Scientist: The target is an anti-sigmaB factor antagonist from Bacillaceae, possibly just one domain of it, and the binder is a nanobody.

Target: MFLYELAKNGQNVDVYFKGDLDIEATEAMEAMFQEIRCFHTVSFDLSAVPFVDSTGIGLLVHFIDALKEDGKQVMIFGIQPEVNEVFRIVQLEEILGVPMFCQSRGDQLE

Starting nanobody: QVQLQESGGGLVQAGGSLRLSCAASGNTSRIHRMGWYRQAPGKERELVASIDIILNPNYADSVKGRFTISRDNAKNTVYLQMNSLKPEDTAVYYCAAVDFYTAFRSGGDPDAFNYWGQGTQVTVSS

Modelled complex:
């Protein structure tokens, strides 16, 4: 099962995903998108996401594009090695145009 | 908008090989799946092979072991290597693609392609 949790701080929100990023993540990502529309800066944490397939890539592209069109700043953290290999194959950083990191957010801030 | 341009079709003897190429141009950063369909005279268009952005291929049973699809994401180009060609492979071959947005709206339908090439003729003589 794919789940998310939010950590809210002013105009910033951290979104922690858990589970496989595939077709079964669709409903959770739709709900997440509606819940975070009031924030300016969105950080996604994928440290509990061990797998992504082509459908999951499509979900990321769809929702992150929508957030960027809404004027939000988006970053991605915690990318596991196997998931990062998929992201390299698809050239996801070029596609999305957002900062992407293997380290958790705590390692990248301050 | 995405435009697709096929090349590599032609006439070949049975048992021979051809390699089709399809280059995508325009707004190509969002292409999810690319593939090849074919249509013989008097027949319905059928899927030959497709390949997604993470390079997982899918093949029709009739071509497994003989055809190989591959994709170069940096060049936005898909290839179909056709070996051991038979007269029944004679058809117009169409390149097809679907973007992430259309694939998402179609509920993940693997046959939901929204961009098509003009087609290239492949003729296999006995």
């Amino acid at each position: 099962m794919f789940l998310y949790e939010l950590a809210k701080n002013g105009q910033n929100v951290d979104v922690y995903f858990k589970g496989d990023l595939d077709i079964e993540a669709t409903e959770a990502m739709e709900a997440m998108f509606q819940e975070i529309r009031c924030f300016h800066t969105v950080s996604f944490d994928l440290s509990a996401v061990p797998f992504v397939d082509s459908t999951g890539i499509g979900l990321l592209v769809h929702f992150i594009d929508a957030l960027k069109e809404d004027g939000k700043q988006v970053m991605i953290f915690g990318i596991q090695p196997e998931v990062n290999e998929v992201f390299r194959i698809v050239q996801l950083e070029e596609i999305l145009g957002v900062p992407m990191f293997c380290q958790s957010r705590g390692d990248q801030l301050e | 908008q995405v435009q697709l341009q096929e090349s590599g079709g032609g006439l070949v003897q049975a048992g021979g090989s051809l390699r089709l190429s399809c280059a995508a141009s325009g707004n190509t950063s969002r292409i999810h799946r690319m593939g090849w369909y074919r249509q013989a005279p008097g027949k319905e268009r059928e899927l030959v092979a497709s390949i997604d952005i993470i390079l997982n291929p899918n093949y029709a049973d009739s071509v497994k072991g003989r055809f190989t699809i591959s994709r170069d994401n940096a060049k936005n180009t898909v290839y179909l290597q056709m070996n051991s060609l038979k007269p029944e492979d004679t058809a117009v071959y169409y390149c097809a693609a679907v973007d992430f947005y259309t694939a998402f709206r179609s509920g993940g339908d693997p046959d939901a392609f929204n961009y098509w090439g003009q087609g290239t003729q492949v003729t296999v003589s006995s």

Where is the site?

Colleague: It is a largely helical surface, with hydrophobic residues such as I57, L59, V61 and V90 alongside polar S54, H62 and D65. Numbering runs sequentially along each chain, without an antibody scheme. All structures and binding outcomes here come from a prediction model, not from measurement.

Scientist: Take I to Y at position 54, in CDR2. The binder's isoleucine rests against the target's D53, S54 and V90. What happens?

Colleague: The candidate scores below the parent sequence, meaning the best design so far. No reliable pose emerges, but the ring may be too bulky there.

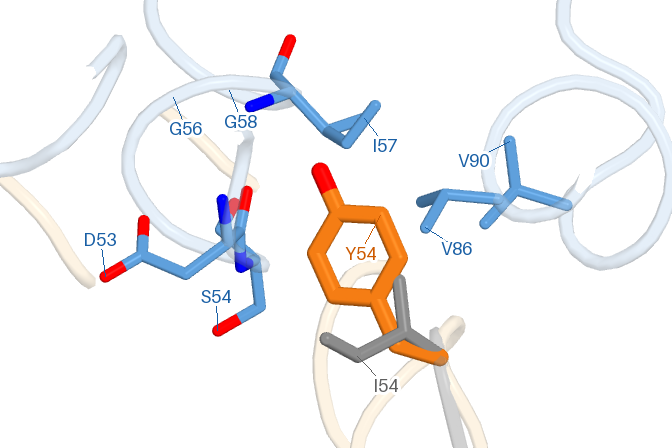
Binder I to Y at 54, overlaid on the earlier pose near target D53, S54 and V90, with the old side chain gray, the new orange and target residues blue. Throughout, dashed lines are the polar contacts of just the one model drawn; only those that persist from model to model count as bonds in the text.

Scientist: And I to S at position 54, starting from those same contacts?

Colleague: The predicted effect is negative, and the pose is again uncertain. Small, polar serine probably cannot replace isoleucine's hydrophobic contact with V90.

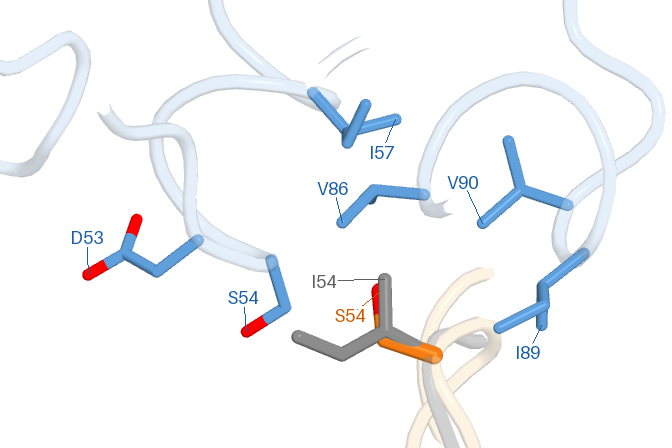
I to S at 54, overlaid on the earlier pose near target D53, S54 and V90.

Scientist: In CDR3, F100 lies on the target's I57, G58 and V61. What about F to Y at position 100?

Colleague: That scores below the parent sequence, without a dependable pose. The added hydroxyl may be poorly accommodated on this nonpolar patch.

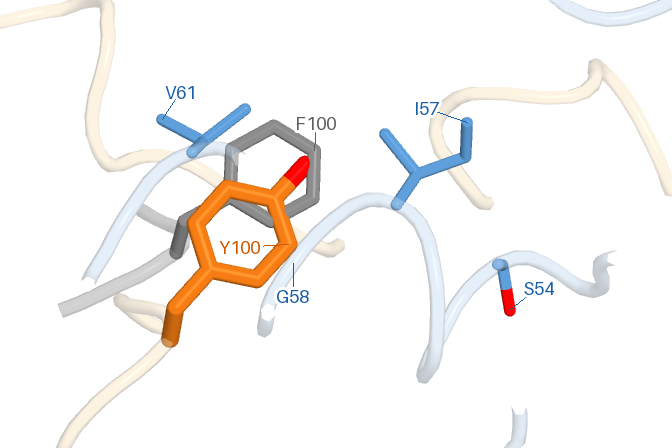
F to Y at 100, with target I57, G58 and V61.

Scientist: The binder's F104 touches target T26, L59, H62 and F63. How does F to I at position 104 fare?

Colleague: It scores about level with the parent sequence, which is retained. Its placement is uncertain, so I cannot say whether isoleucine preserves those contacts.

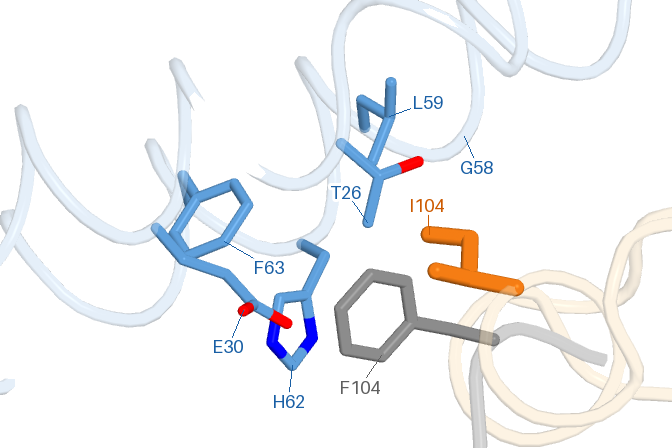
F to I at 104, with target T26, L59, H62 and F63.

Scientist: Suppose we combine S to D at position 29 with R to E at position 105. In CDR1, S29 grazes the target's I95, while R105 has no stable contact.

Colleague: The predicted effect is positive, and both mutations enter the parent sequence. D29 still only grazes I95, E105 finds no lasting partner, and binder F104 loses T26. The pair makes the nanobody more negatively charged, but the contacts explain neither the gain nor which mutation matters.

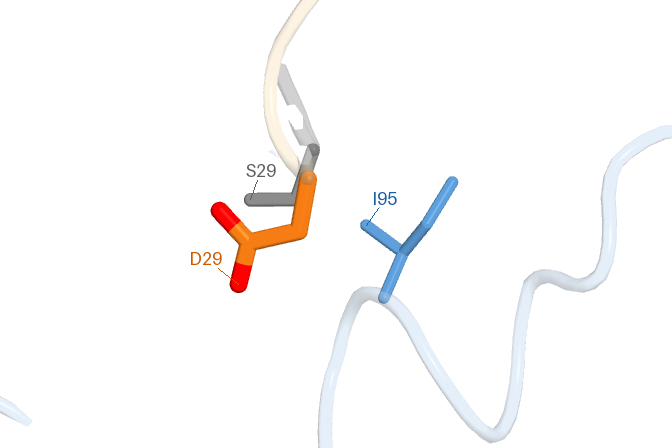
S to D at 29, with target I95.

Scientist: What about G to F at position 108? That CDR3 glycine makes no consistent contact.

Colleague: This candidate scores far above the parent sequence and replaces it. The ring packs against target I23, T55, G58 and L59, probably covering hydrophobic surface that glycine leaves unused. Elsewhere in the binder, H32 gains a hydrogen bond to the target's S54 backbone and F104 gains contact with F63, though Y101 loses its hydrogen bond to D65.

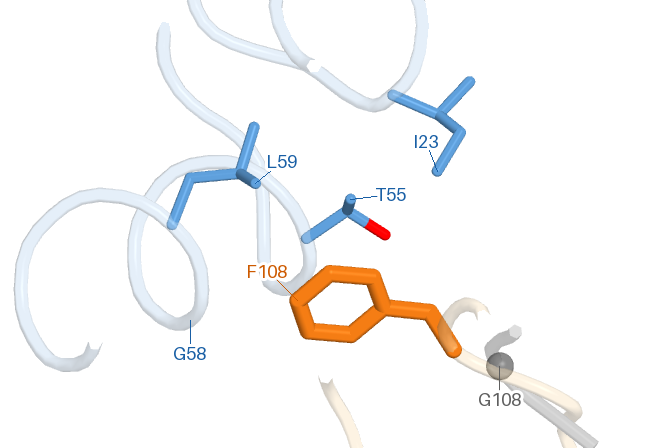
G to F at 108, with target I23, T55, G58 and L59.

Scientist: Consider H to Y at position 32 with I to F at position 53. Besides that backbone bond, H32 packs against target S54, and I53 touches target I57 and V90.

Colleague: The predicted effect is roughly neutral, so neither is kept. Y32 adds hydrogen bonds to S54 and the T55 backbone, and F53 also reaches S54. But binder L55 leaves I89, and framework residues N73 and A74 lose their hydrogen bonds to I89 and Q91. The gains and losses may cancel.

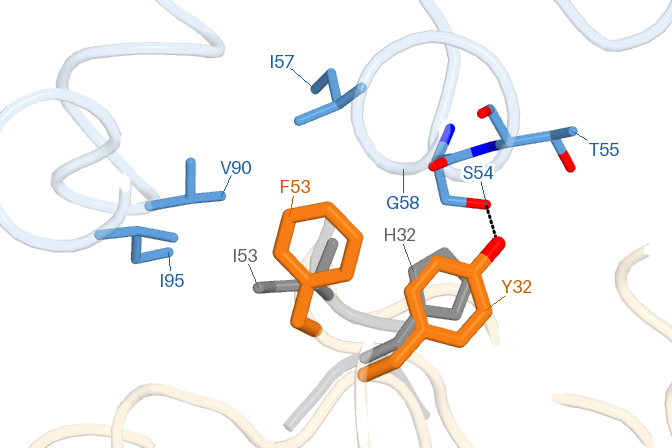
H to Y at 32 and I to F at 53, with target S54, T55, I57 and V90.

Scientist: F104 now sits against target L59, H62 and F63. What does F to L at position 104 do?

Colleague: It scores below the parent sequence. Leucine holds only H62, and binder F108 loses L59, although binder R30 gains V61. The lost packing is a plausible cause, but isoleucine's level result in the starting design cautions against calling a ring essential.

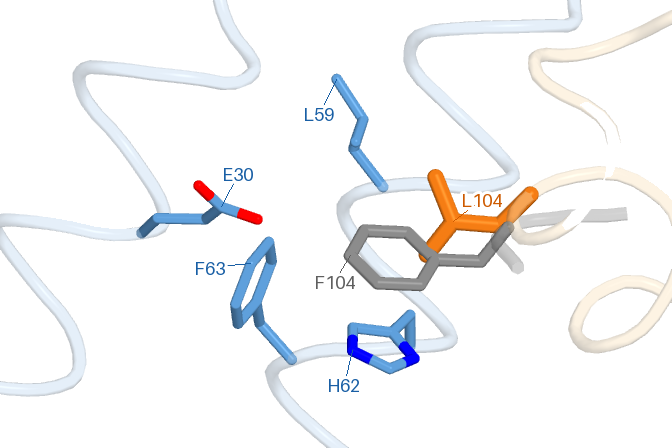
F to L at 104, with target L59, H62 and F63.

Scientist: And F to W at position 100? Here the phenylalanine touches target I57, G58, V61 and I95.

Colleague: The predicted effect is strongly negative. Tryptophan keeps the first three contacts but loses I95. Together with the tyrosine result, that suggests a patch closely matched to phenylalanine's size and shape.

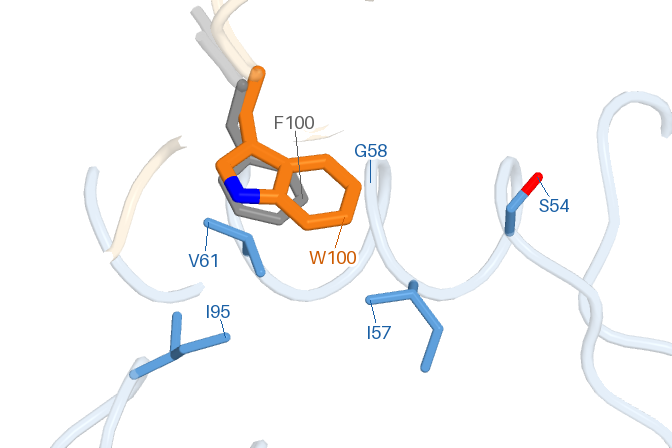
F to W at 100, with target I57, G58, V61 and I95.

Scientist: The binder's D52 packs against the target's S54 and hydrogen-bonds to it. How about D to Q at position 52?

Colleague: That lands far below the parent sequence, with no trustworthy pose. Glutamine can form hydrogen bonds, but being longer and uncharged, it may not reproduce aspartate's hold on the serine.

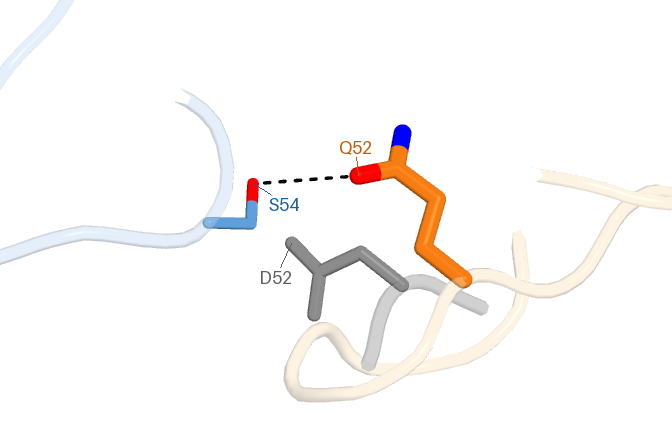
D to Q at 52, with target S54.

Scientist: Take D to T at position 29 plus F to S at position 108. D29 brushes target E94 and I95, while F108 covers I23, T55, G58 and L59.

Colleague: Their predicted effect is strongly negative. T29 only brushes I95, and S108 has no persistent contact. Binder H32 loses its backbone bond and F104 loses F63, while R30 gains V61 and Y101 regains its D65 bond. Losing the ring is the likely cause, given its earlier benefit, though the pair does not isolate it.

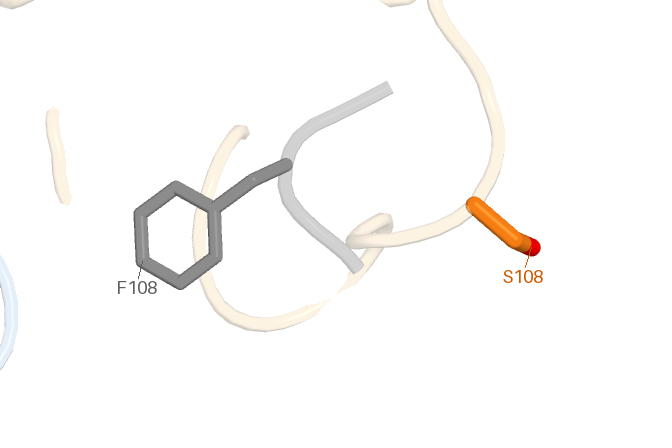
F to S at 108, with the old binder overlaid on the new pose and no target residue close enough to draw.

Scientist: What of F to H at position 100 with F to Y at position 108? F100 spans target I57, G58, V61 and I95, and F108 spans I23, T55, G58 and L59.

Colleague: The candidate scores below the parent sequence. Y108 keeps that packing and adds a hydrogen bond to the L59 backbone, but H100 retains only V61, and binder H32 loses its backbone bond. Polar histidine may suit the hydrophobic patch poorly, though the two effects cannot be separated.

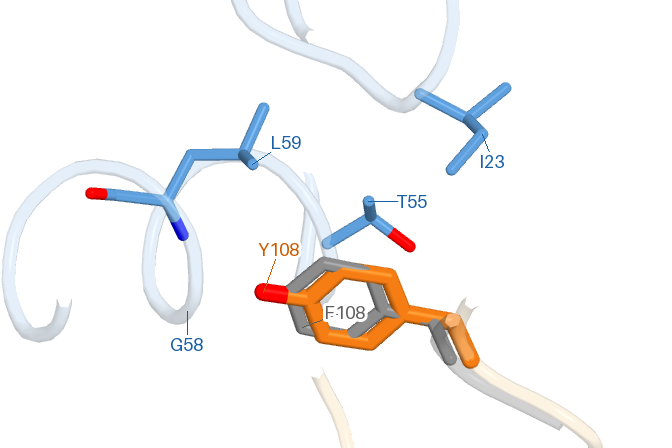
F to Y at 108, with target I23, T55, G58 and L59.

Scientist: And D to V at position 29, where aspartate lightly touches target E94 and I95?

Colleague: Here the predicted effect is positive, so V29 joins the parent sequence. Valine packs against E94. It probably offers a nonpolar contact to the glutamate's carbon chain while removing a negative charge from beside it.

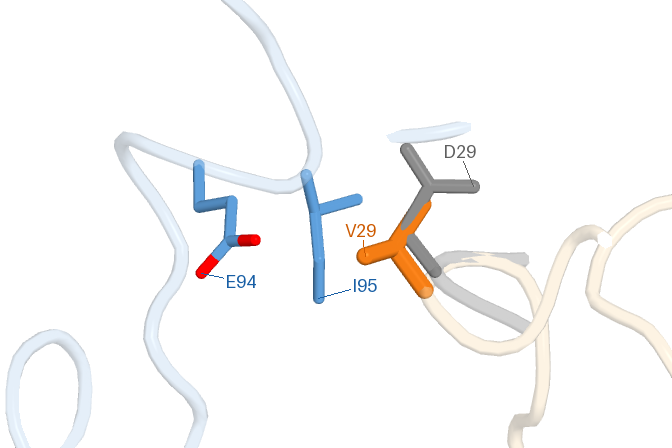
D to V at 29, with target E94 and I95.

Scientist: D52 still packs and hydrogen-bonds with target S54. What happens with D to K at position 52?

Colleague: It scores far below the parent sequence, and the pose is unresolved. Like glutamine, lysine is longer and lacks the carboxylate, suggesting that a short acidic side chain suits this spot.

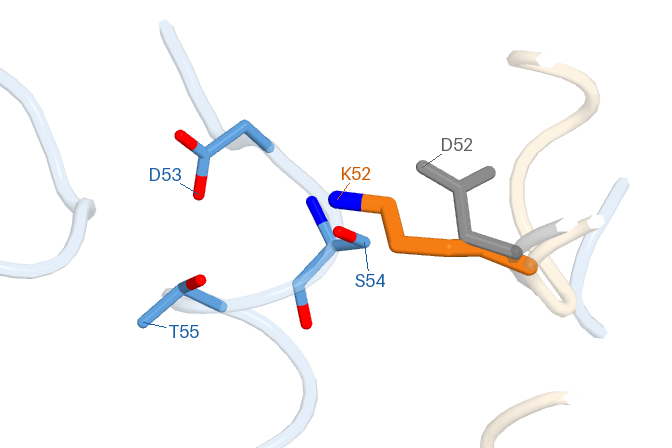
D to K at 52, overlaid on the earlier pose near target D53, S54 and T55.

Scientist: How about I to L at position 54 with F to L at position 104? I54 meets target D53, S54 and V90, and F104 meets L59, H62 and F63.

Colleague: The predicted effect is strongly negative. L54 keeps its neighbors and adds V86, but L104 holds only H62. Binder H32 loses its backbone bond, L55 loses I89 and F100 loses I95, while Y101 gains packing and a hydrogen bond with D65. Leucine at 104 is unfavorable alone in an earlier parent sequence, so it probably contributes, and the share of L54 is unclear.

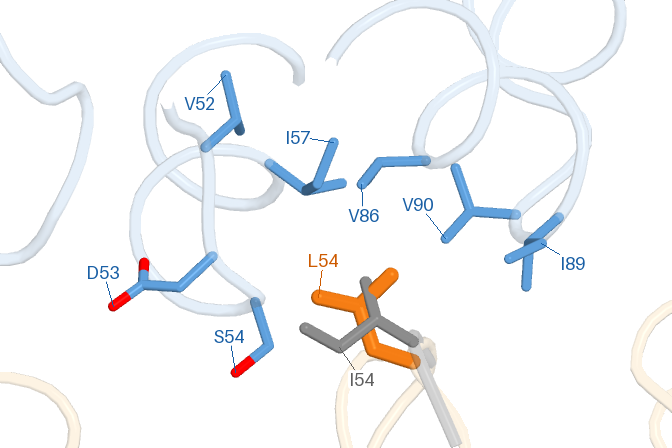
I to L at 54, with target D53, S54, V86 and V90.

Scientist: F108 now lies on target T55, G58 and L59. What about F to L at position 108?

Colleague: That falls far below the parent sequence and yields no convincing pose. Hydrophobicity alone seems insufficient. A flat ring may lie better over G58, which has no side chain.

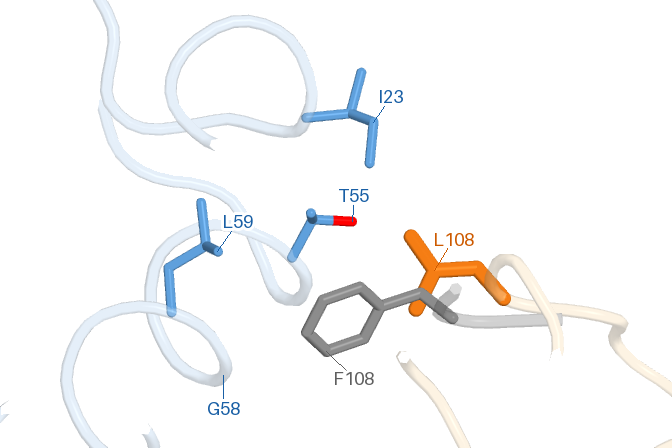
F to L at 108, with target I23, T55, G58 and L59.

Scientist: Which design comes out best overall?

Colleague: The one carrying V29, E105 and F108. It scores far above the start, and its interface is predicted with confidence.

Final nanobody: QVQLQESGGGLVQAGGSLRLSCAASGNTVRIHRMGWYRQAPGKERELVASIDIILNPNYADSVKGRFTISRDNAKNTVYLQMNSLKPEDTAVYYCAAVDFYTAFESGFDPDAFNYWGQGTQVTVSS

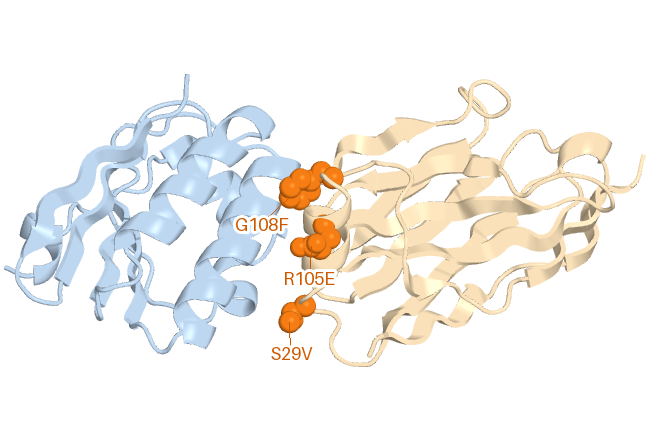
The final complex, with the target pale blue, the binder pale orange and side chains differing from the start as orange spheres.

Scientist: So what does this target want from a binder?

Colleague: The predictions favor phenylalanines across its hydrophobic surface: binder F100 on I57, G58, V61 and I95, F104 on L59, H62 and F63, and F108 on T55, G58 and L59. Around target S54, they favor short, acidic D52 and branched, nonpolar I54, with valine at 29 against E94. The modelled interface also uses binder R30 in a salt bridge with D65, H32 on S54, I53 and L55 on nonpolar neighbors, and framework hydrogen bonds to I89 and Q91.

They disfavor glutamine or lysine at 52, tyrosine or serine at 54, larger rings at 100, and leucine at 104 or 108. Extra hydrogen bonds bring no predicted gain in the candidates that also give up existing packing.